Shaping a nanobody against a SnoaL-like protein

The surface we want to cover belongs to a SnoaL-like domain-containing protein. It is built mostly from beta strands, rich in aromatic and aliphatic side chains, together with loops that are largely polar.

Here is the target: MTSSASIPSLDGRRFTMVSSTTSVVDADAPSEFVYREKDGAIWGDYSGDTVTFGRFVGTRTGDTIWVSFVHVLAADGTVVTGNGESELELTDDGRIRLVEHYEMHDLPQLSVCEEPAAA

And here is our starting nanobody: EVQLVESGGGLVQPGRSLTLSCAASGFTVSKSAMGWYRQAPGKQRELVALINGDTTQYADSVKGRFTISRDNAKNSIYLQMNSLRPEDTALYYCAKFLAVPWYYDDDQQAYWGQGTQVTVSS

Folding the sequences together gives this model.
Amino acid sequence: MTSSASIPSLDGRRFTMVSSTTSVVDADAPSEFVYREKDGAIWGDYSGDTVTFGRFVGTRTGDTIWVSFVHVLAADGTVVTGNGESELELTDDGRIRLVEHYEMHDLPQLSVCEEPAAA
Amino acid sequence: EVQLVESGGGLVQPGRSLTLSCAASGFTVSKSAMGWYRQAPGKQRELVALINGDTTQYADSVKGRFTISRDNAKNSIYLQMNSLRPEDTALYYCAKFLAVPWYYDDDQQAYWGQGTQVTVSS
């Protein structure tokens, strides 16, 4: 039995951030997030923009993902940690989206990552 | 190398105006989400204003008085502060937000300037 959600495994899939209230999407040098998934565990790595190298680990329950991340900042080598909860969606053309709502000082924020579009 | 240099702070009387500047290097301001934070002595740092593309957001305490703006040719952002009050006294920091889709603690933002002091006093 595949997962109870219609959205497939993230294993081996790559994502870029396509919109964010706290990050500008740079089409020429997007941050890239590489996901693995096995038995409800989620992990992966990322780099780009402000990040020399980052990793995340978490769990998937249905179409919800919880992660903790850690990365090294390009500016000075400082290690930053944080966490997130993403909801999975499918785009009209069948690519996977990750949607996260959060607040920063009571200001609402939204980030969306998607698998890259063909061409 | 990312650098942020704030300037324009000073001592002013209540009701007056100041413009803070933040000159950025090592990245393109128009391709980044940027913000102004402030920290008064003994208090937590707070986000005052955010600009990302054409979108701006402000803390309730400064709405209508402060305006964040960007000059792409100078790779800089600004904070126009009008109708200043004593409670606006703080060290003001320019910041570049991290390019991650998740929440992170403000104290872990990598790209802070050194800050510029604004003191509002009679």

Residues are numbered sequentially along each chain, not by an antibody scheme. Every structure and outcome here comes from computation, with nothing measured at the bench. Each variant is made from the best design so far.

We begin in CDR3. With V100S, predicted affinity stays about where it was. The starting design has no reliable placement on the target, and the new serine only grazes target M17 and H71. We keep valine.

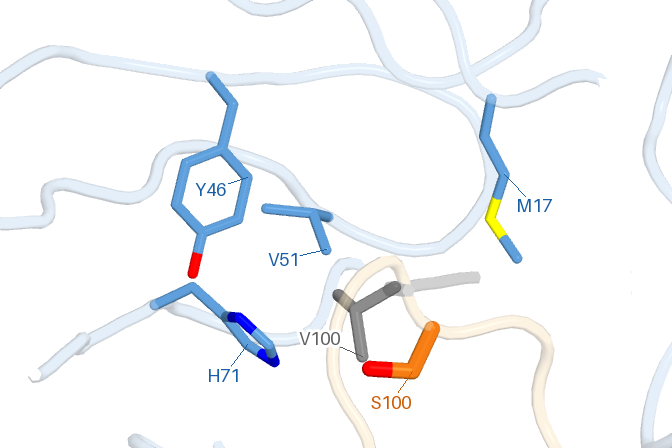
V100S near target M17, Y46, V51 and H71, with the old side chain gray, the new one orange and target residues blue. These views use one predicted model apiece and draw its polar contacts as dashes; the discussion ignores those that don't recur across predictions.

Computationally, the binder carrying Y58W in CDR2 binds comparably to the start. Neither settles into a clear pose, so we have no contacts to interpret, and tyrosine stays.

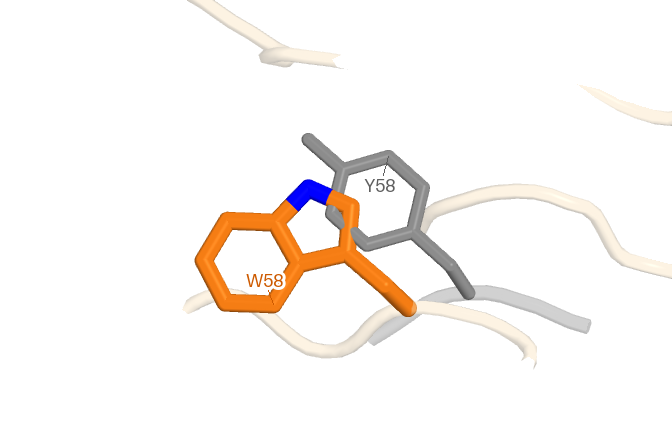
Y58W, with no target residue close enough to draw.

Together, K96Q and Q108N in CDR3 make predicted binding no different. The placement remains uncertain, and we keep neither.

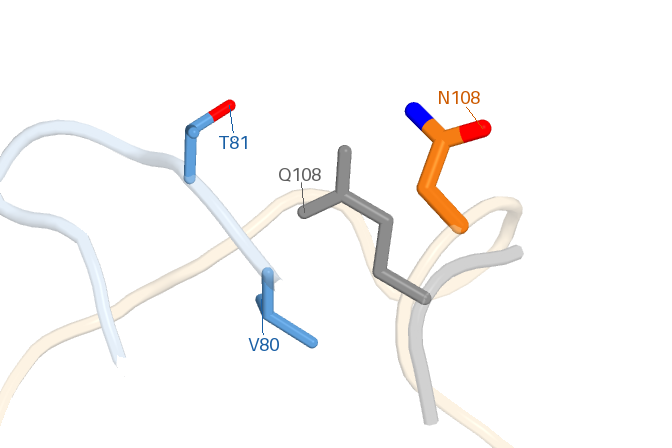
Q108N near target V80 and T81.

The V100F variant is predicted to bind more tightly. The binder now has a defined pose, with the phenylalanine against target F33, Y46, V51, F69 and H71. A large ring probably fills this aromatic pocket as valine and serine cannot. We carry F100 forward.

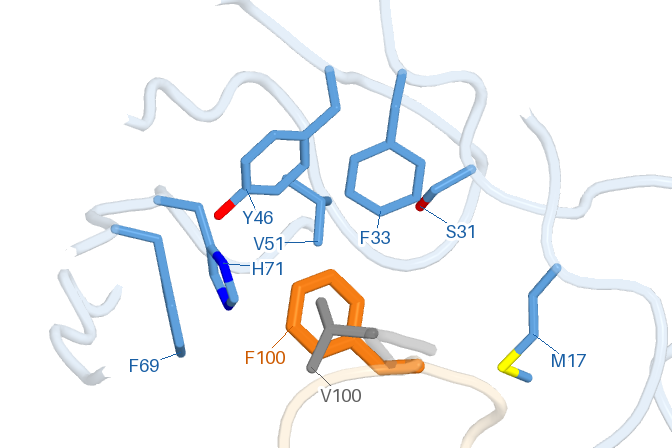
V100F among target F33, Y46, V51, F69 and H71.

With D106L in CDR3, predicted affinity falls. The aspartate hydrogen-bonds to target H105, while leucine leaves the whole pose uncertain. That bond may be only part of the reason, since aspartate could also help shape the loop. We keep it.

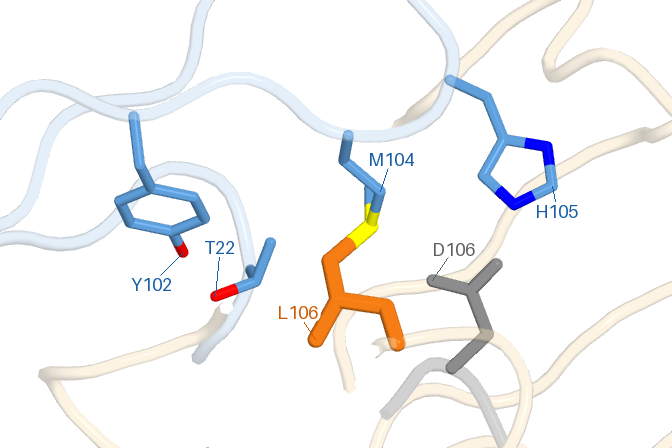
D106L near target T22, Y102, M104 and H105.

Computationally, the binder carrying S32V in CDR1, N52S and Q57K in CDR2, and W102T in CDR3 binds far less favorably than the best design so far. Its pose becomes unreliable. Binder S32 and Q57 only skim the target, but N52 hydrogen-bonds to the backbone of target S20, T21 and V24. Binder W102 lies against target F33, Y46, F56, V67, F69 and G84, and bonds to E100. Losing these anchors is the likely cost, though we cannot separate the four replacements. All are dropped.

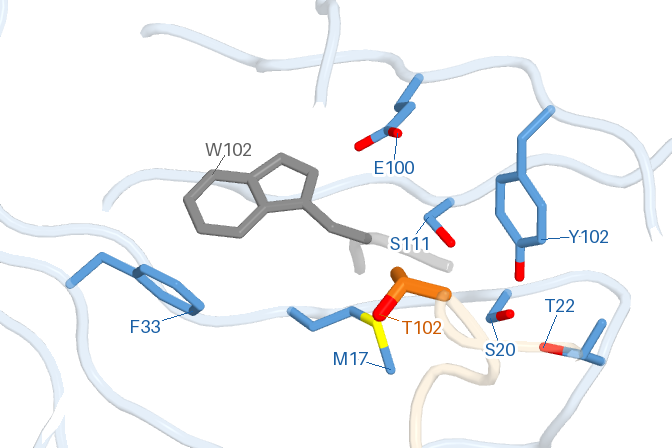
W102T, laid onto the earlier design's pose, near target M17, F33, E100 and Y102.

Y103R in CDR3 makes predicted binding stronger. Tyrosine rests on target Y102 and M104. Arginine keeps the first contact, and its backbone pairs with that of target N83. Binder D105 also gains hydrogen bonds to target T81, and framework Y37 meets target H105, although binder D106 loses its bond there. The loop seems to sit better along the target strand, and we adopt R103.

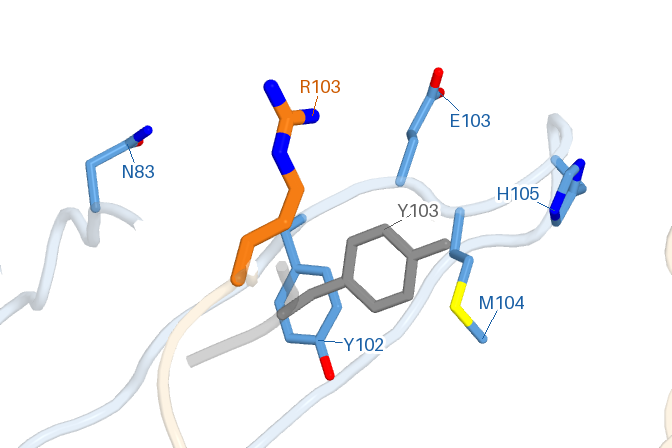
Y103R beside target N83, Y102 and M104.

The variant combining G53S in CDR2 with F97I, A99P and Q108D in CDR3 is modelled as a tighter binder. Position 53 still just brushes target V24, and I97 largely withdraws from target M104. P99 rests on target S23, where alanine made only glancing contact. D108 meets target M104 and turns a faint touch on H105 into a hydrogen bond. Binder F100 and D105 gain bonds to target Y102 and N83, respectively. Proline may stiffen the loop, but the credit belongs to the set, and all four go forward.

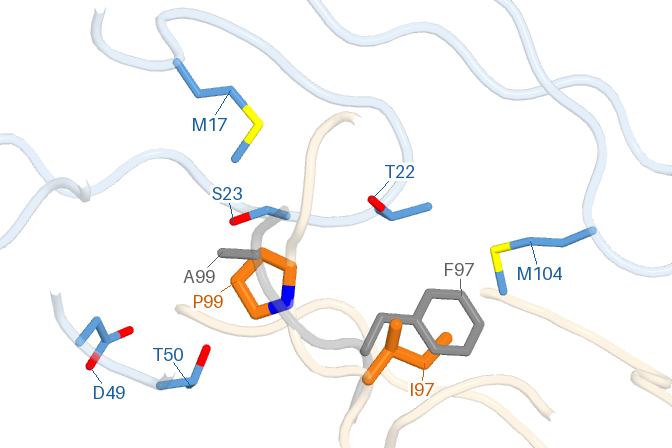
A99P and F97I near target T22, S23, T50 and M104.

With S53I in CDR2 and F100S, P101E and R103T in CDR3, computed affinity falls. I53 gains packing on target V24, and T103 keeps the backbone bond to target N83. But serine gives up the ring's pocket contacts, and E101 puts a negative charge near target E100. Either could outweigh the gains, and we discard the set.

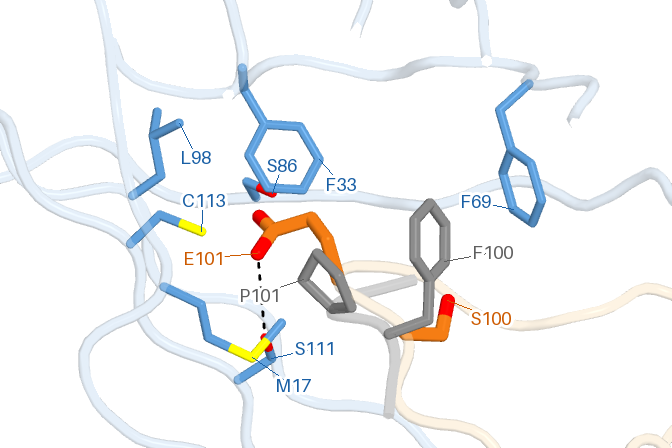
F100S and P101E near target M17, F33, F69 and C113.

Computationally, the binder carrying N52I in CDR2 and P99H, F100H and D105S in CDR3 binds less favorably. H99 adds contacts with target M17 and T22, and H100 reaches the same pocket as phenylalanine, but with a more polar ring. Isoleucine cannot make the asparagine's bonds to the target backbone, and S105 holds target T81 but loses N83. These polar losses plausibly contribute, and we keep none of the four.

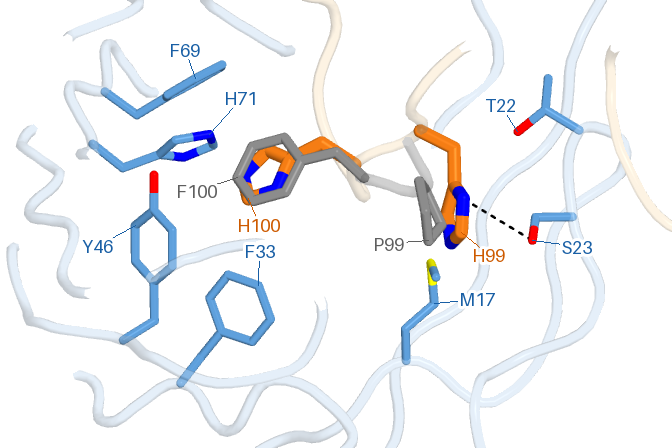
F100H and P99H near target S23, F33, Y46, F69 and H71.

P101T in CDR3 makes essentially no difference to predicted binding. Threonine still lies against target F33 and C113, though not M17. Binder D107 gains contact with target H105, while binder F100 loses its backbone bond to target Y102, suggesting that bond is dispensable. Proline stays.

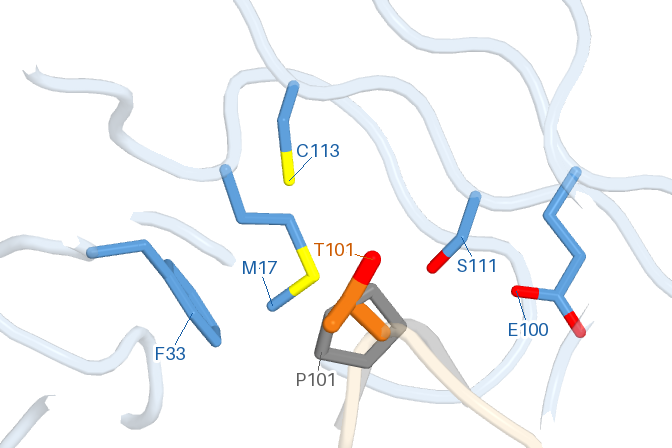
P101T beside target M17, F33 and C113.

The CDR3 variant with I97F, F100T, R103Y and D108Q is predicted to bind far more loosely. F97 and Y103 regain packing on target M104, but T100 scarcely reaches the aromatic pocket. Position 103 loses its backbone bond to target N83, and position 108 its bond to target H105. The extra packing apparently cannot compensate, and we drop the set.

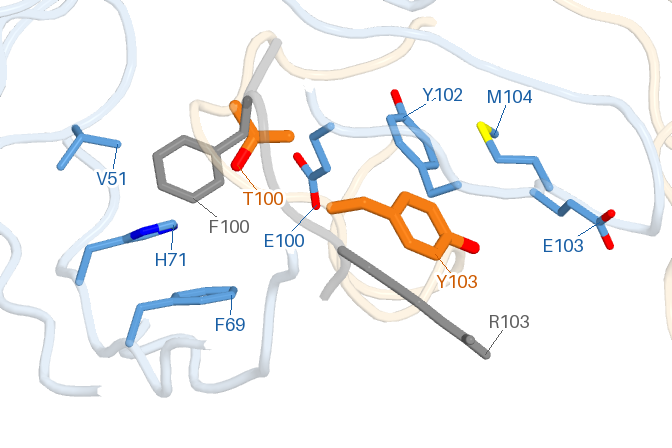
F100T and R103Y near target F69, H71, Y102 and M104.

With R103S and D108I in CDR3, predicted affinity falls. Serine retains the backbone pairing with target N83 but loses arginine's contact with target Y102. Isoleucine still meets target M104 but cannot hydrogen-bond to H105. One or both of these side-chain contacts probably matter, so R103 and D108 remain.

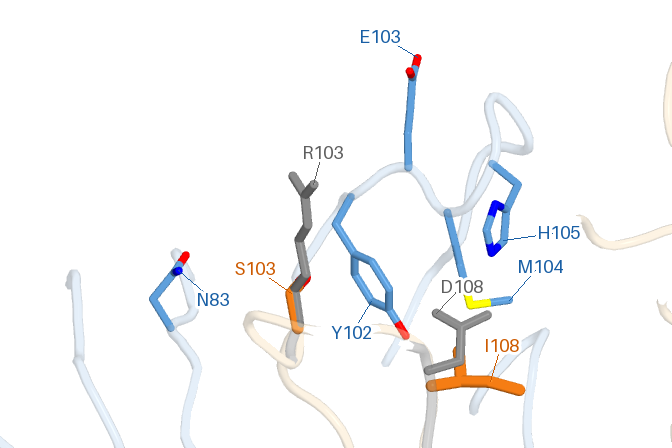
R103S and D108I near target N83, Y102, M104 and H105.

Computationally, the binder carrying D105P in CDR3 compares unfavorably with the best design so far. Aspartate bonds to target T81 and N83 and pairs backbones with T81. Proline, lacking both a carboxylate and a backbone NH, merely rests against that threonine. Binder R103 also loses its backbone bond, suggesting that the pairing along this strand comes undone. We keep aspartate.

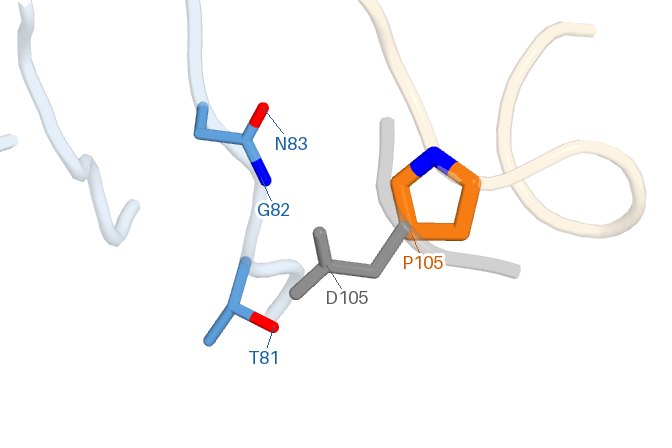
D105P beside target T81, G82 and N83.

S32P in CDR1 leaves modelled binding about the same. A light touch on target V24 becomes one on S23, as we might expect at the rim of an interface. Serine stays.

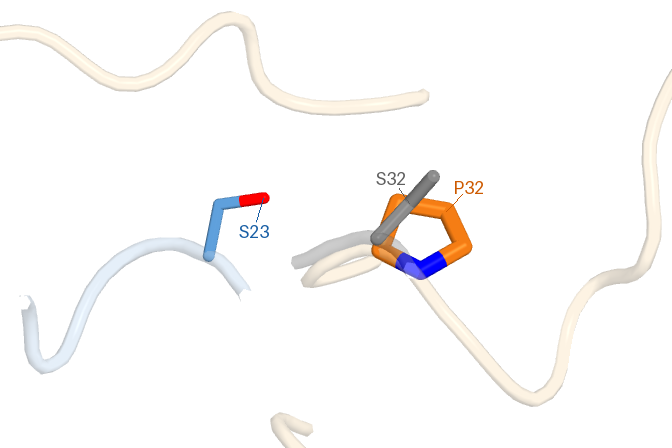
S32P beside target S23.

The variant with F100A and D108L in CDR3 is expected to bind more loosely. Leucine lies against target M104 and H105 without aspartate's hydrogen bond, and alanine only grazes target M17, F69 and Y102. An underfilled pocket is a likely contributor, and we take neither replacement.

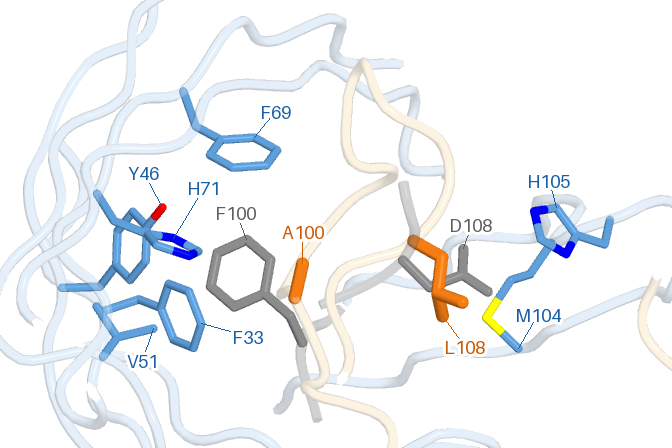
F100A and D108L near target F33, F69, M104 and H105.

With Q57E in CDR2 and P99G, W102F and D105G in CDR3, predicted affinity falls sharply. No dependable pose remains. The replacements alter the glutamine bonded to target Q109, shrink the ring against target F56 and V67, and remove the side chain bonded to target T81 and N83. Two glycines may also loosen the loop. We cannot apportion the loss, and all four are dropped.

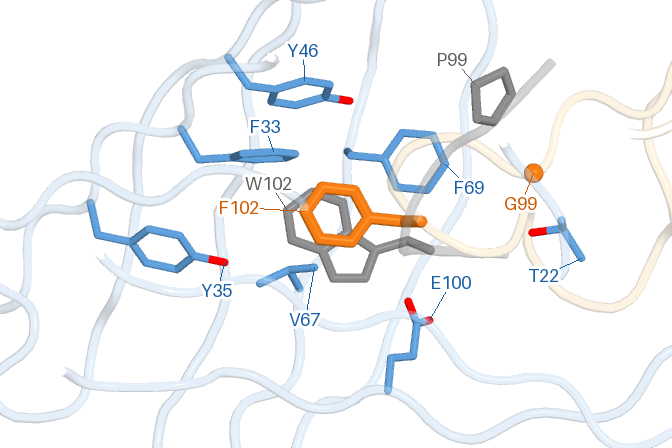
W102F and P99G near target T22, F33, V67 and F69.

Computationally, the binder carrying L98I and Q109L in CDR3 binds more favorably. Isoleucine keeps leucine's contacts with target T50 and L73. L109 settles against target V80, which glutamine hardly reached, plausibly a better hydrophobic match. Binder R45 and W102 gain bonds to target H105 and S86, respectively, while binder D108 leaves target M104. We keep both replacements without knowing their separate shares.

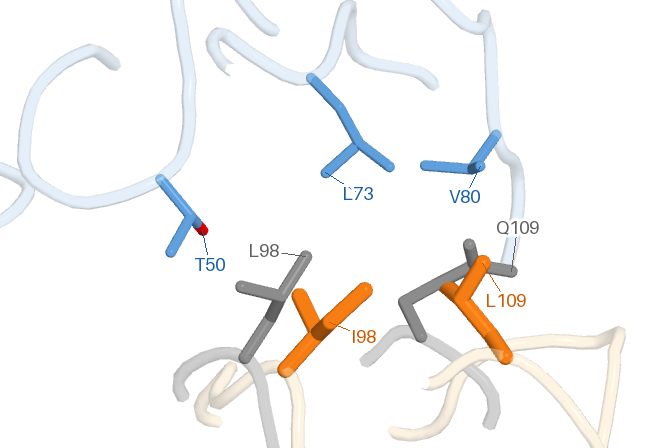
L98I and Q109L near target T50, L73 and V80.

That gives us the best design overall, with a confidently modelled interface and far better predicted binding than the start. It carries G53S, F97I, L98I, A99P, V100F, Y103R, Q108D and Q109L.

Here is its sequence: EVQLVESGGGLVQPGRSLTLSCAASGFTVSKSAMGWYRQAPGKQRELVALINSDTTQYADSVKGRFTISRDNAKNSIYLQMNSLRPEDTALYYCAKIIPFPWRYDDDDLAYWGQGTQVTVSS

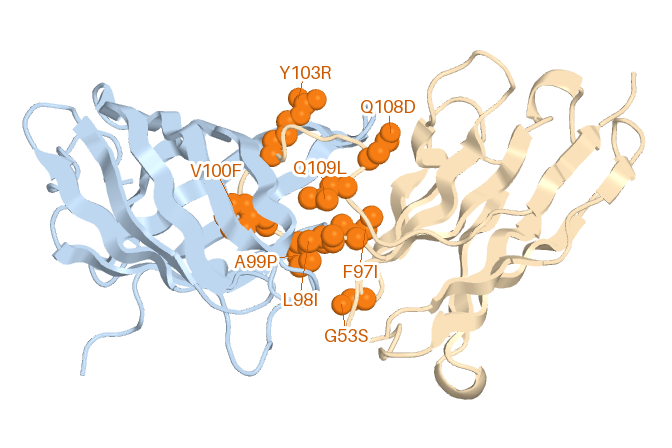
The final complex, with the target pale blue, the binder pale orange and side chains that differ from the start as orange spheres.

So what does this target want? The predictions favor a CDR3 that brings large hydrophobic rings to the surface around target F33 and F69. Phenylalanine at binder position 100 is the clearest case. Tryptophan at 102 makes broad contact, though it is only ever replaced alongside other residues.

They also favor pairing along the strand at target T81 to N83, with arginine at binder position 103 and aspartate at 105. Between them, the untested binder Y104 meets target F69, H71 and V80. Around this core, the favored design has binder N52 bonding to a target loop, aliphatic side chains at 98 and 109, and aspartates at 106 and 108. Binder positions 32 and 101 tolerate some change.

The predictions argue against proline at 105 and leucine at 106. With less certainty, because the replacements come in groups, they also discourage small or polar residues at 100, smaller ones at 102, and a negative charge at 101 beside target E100.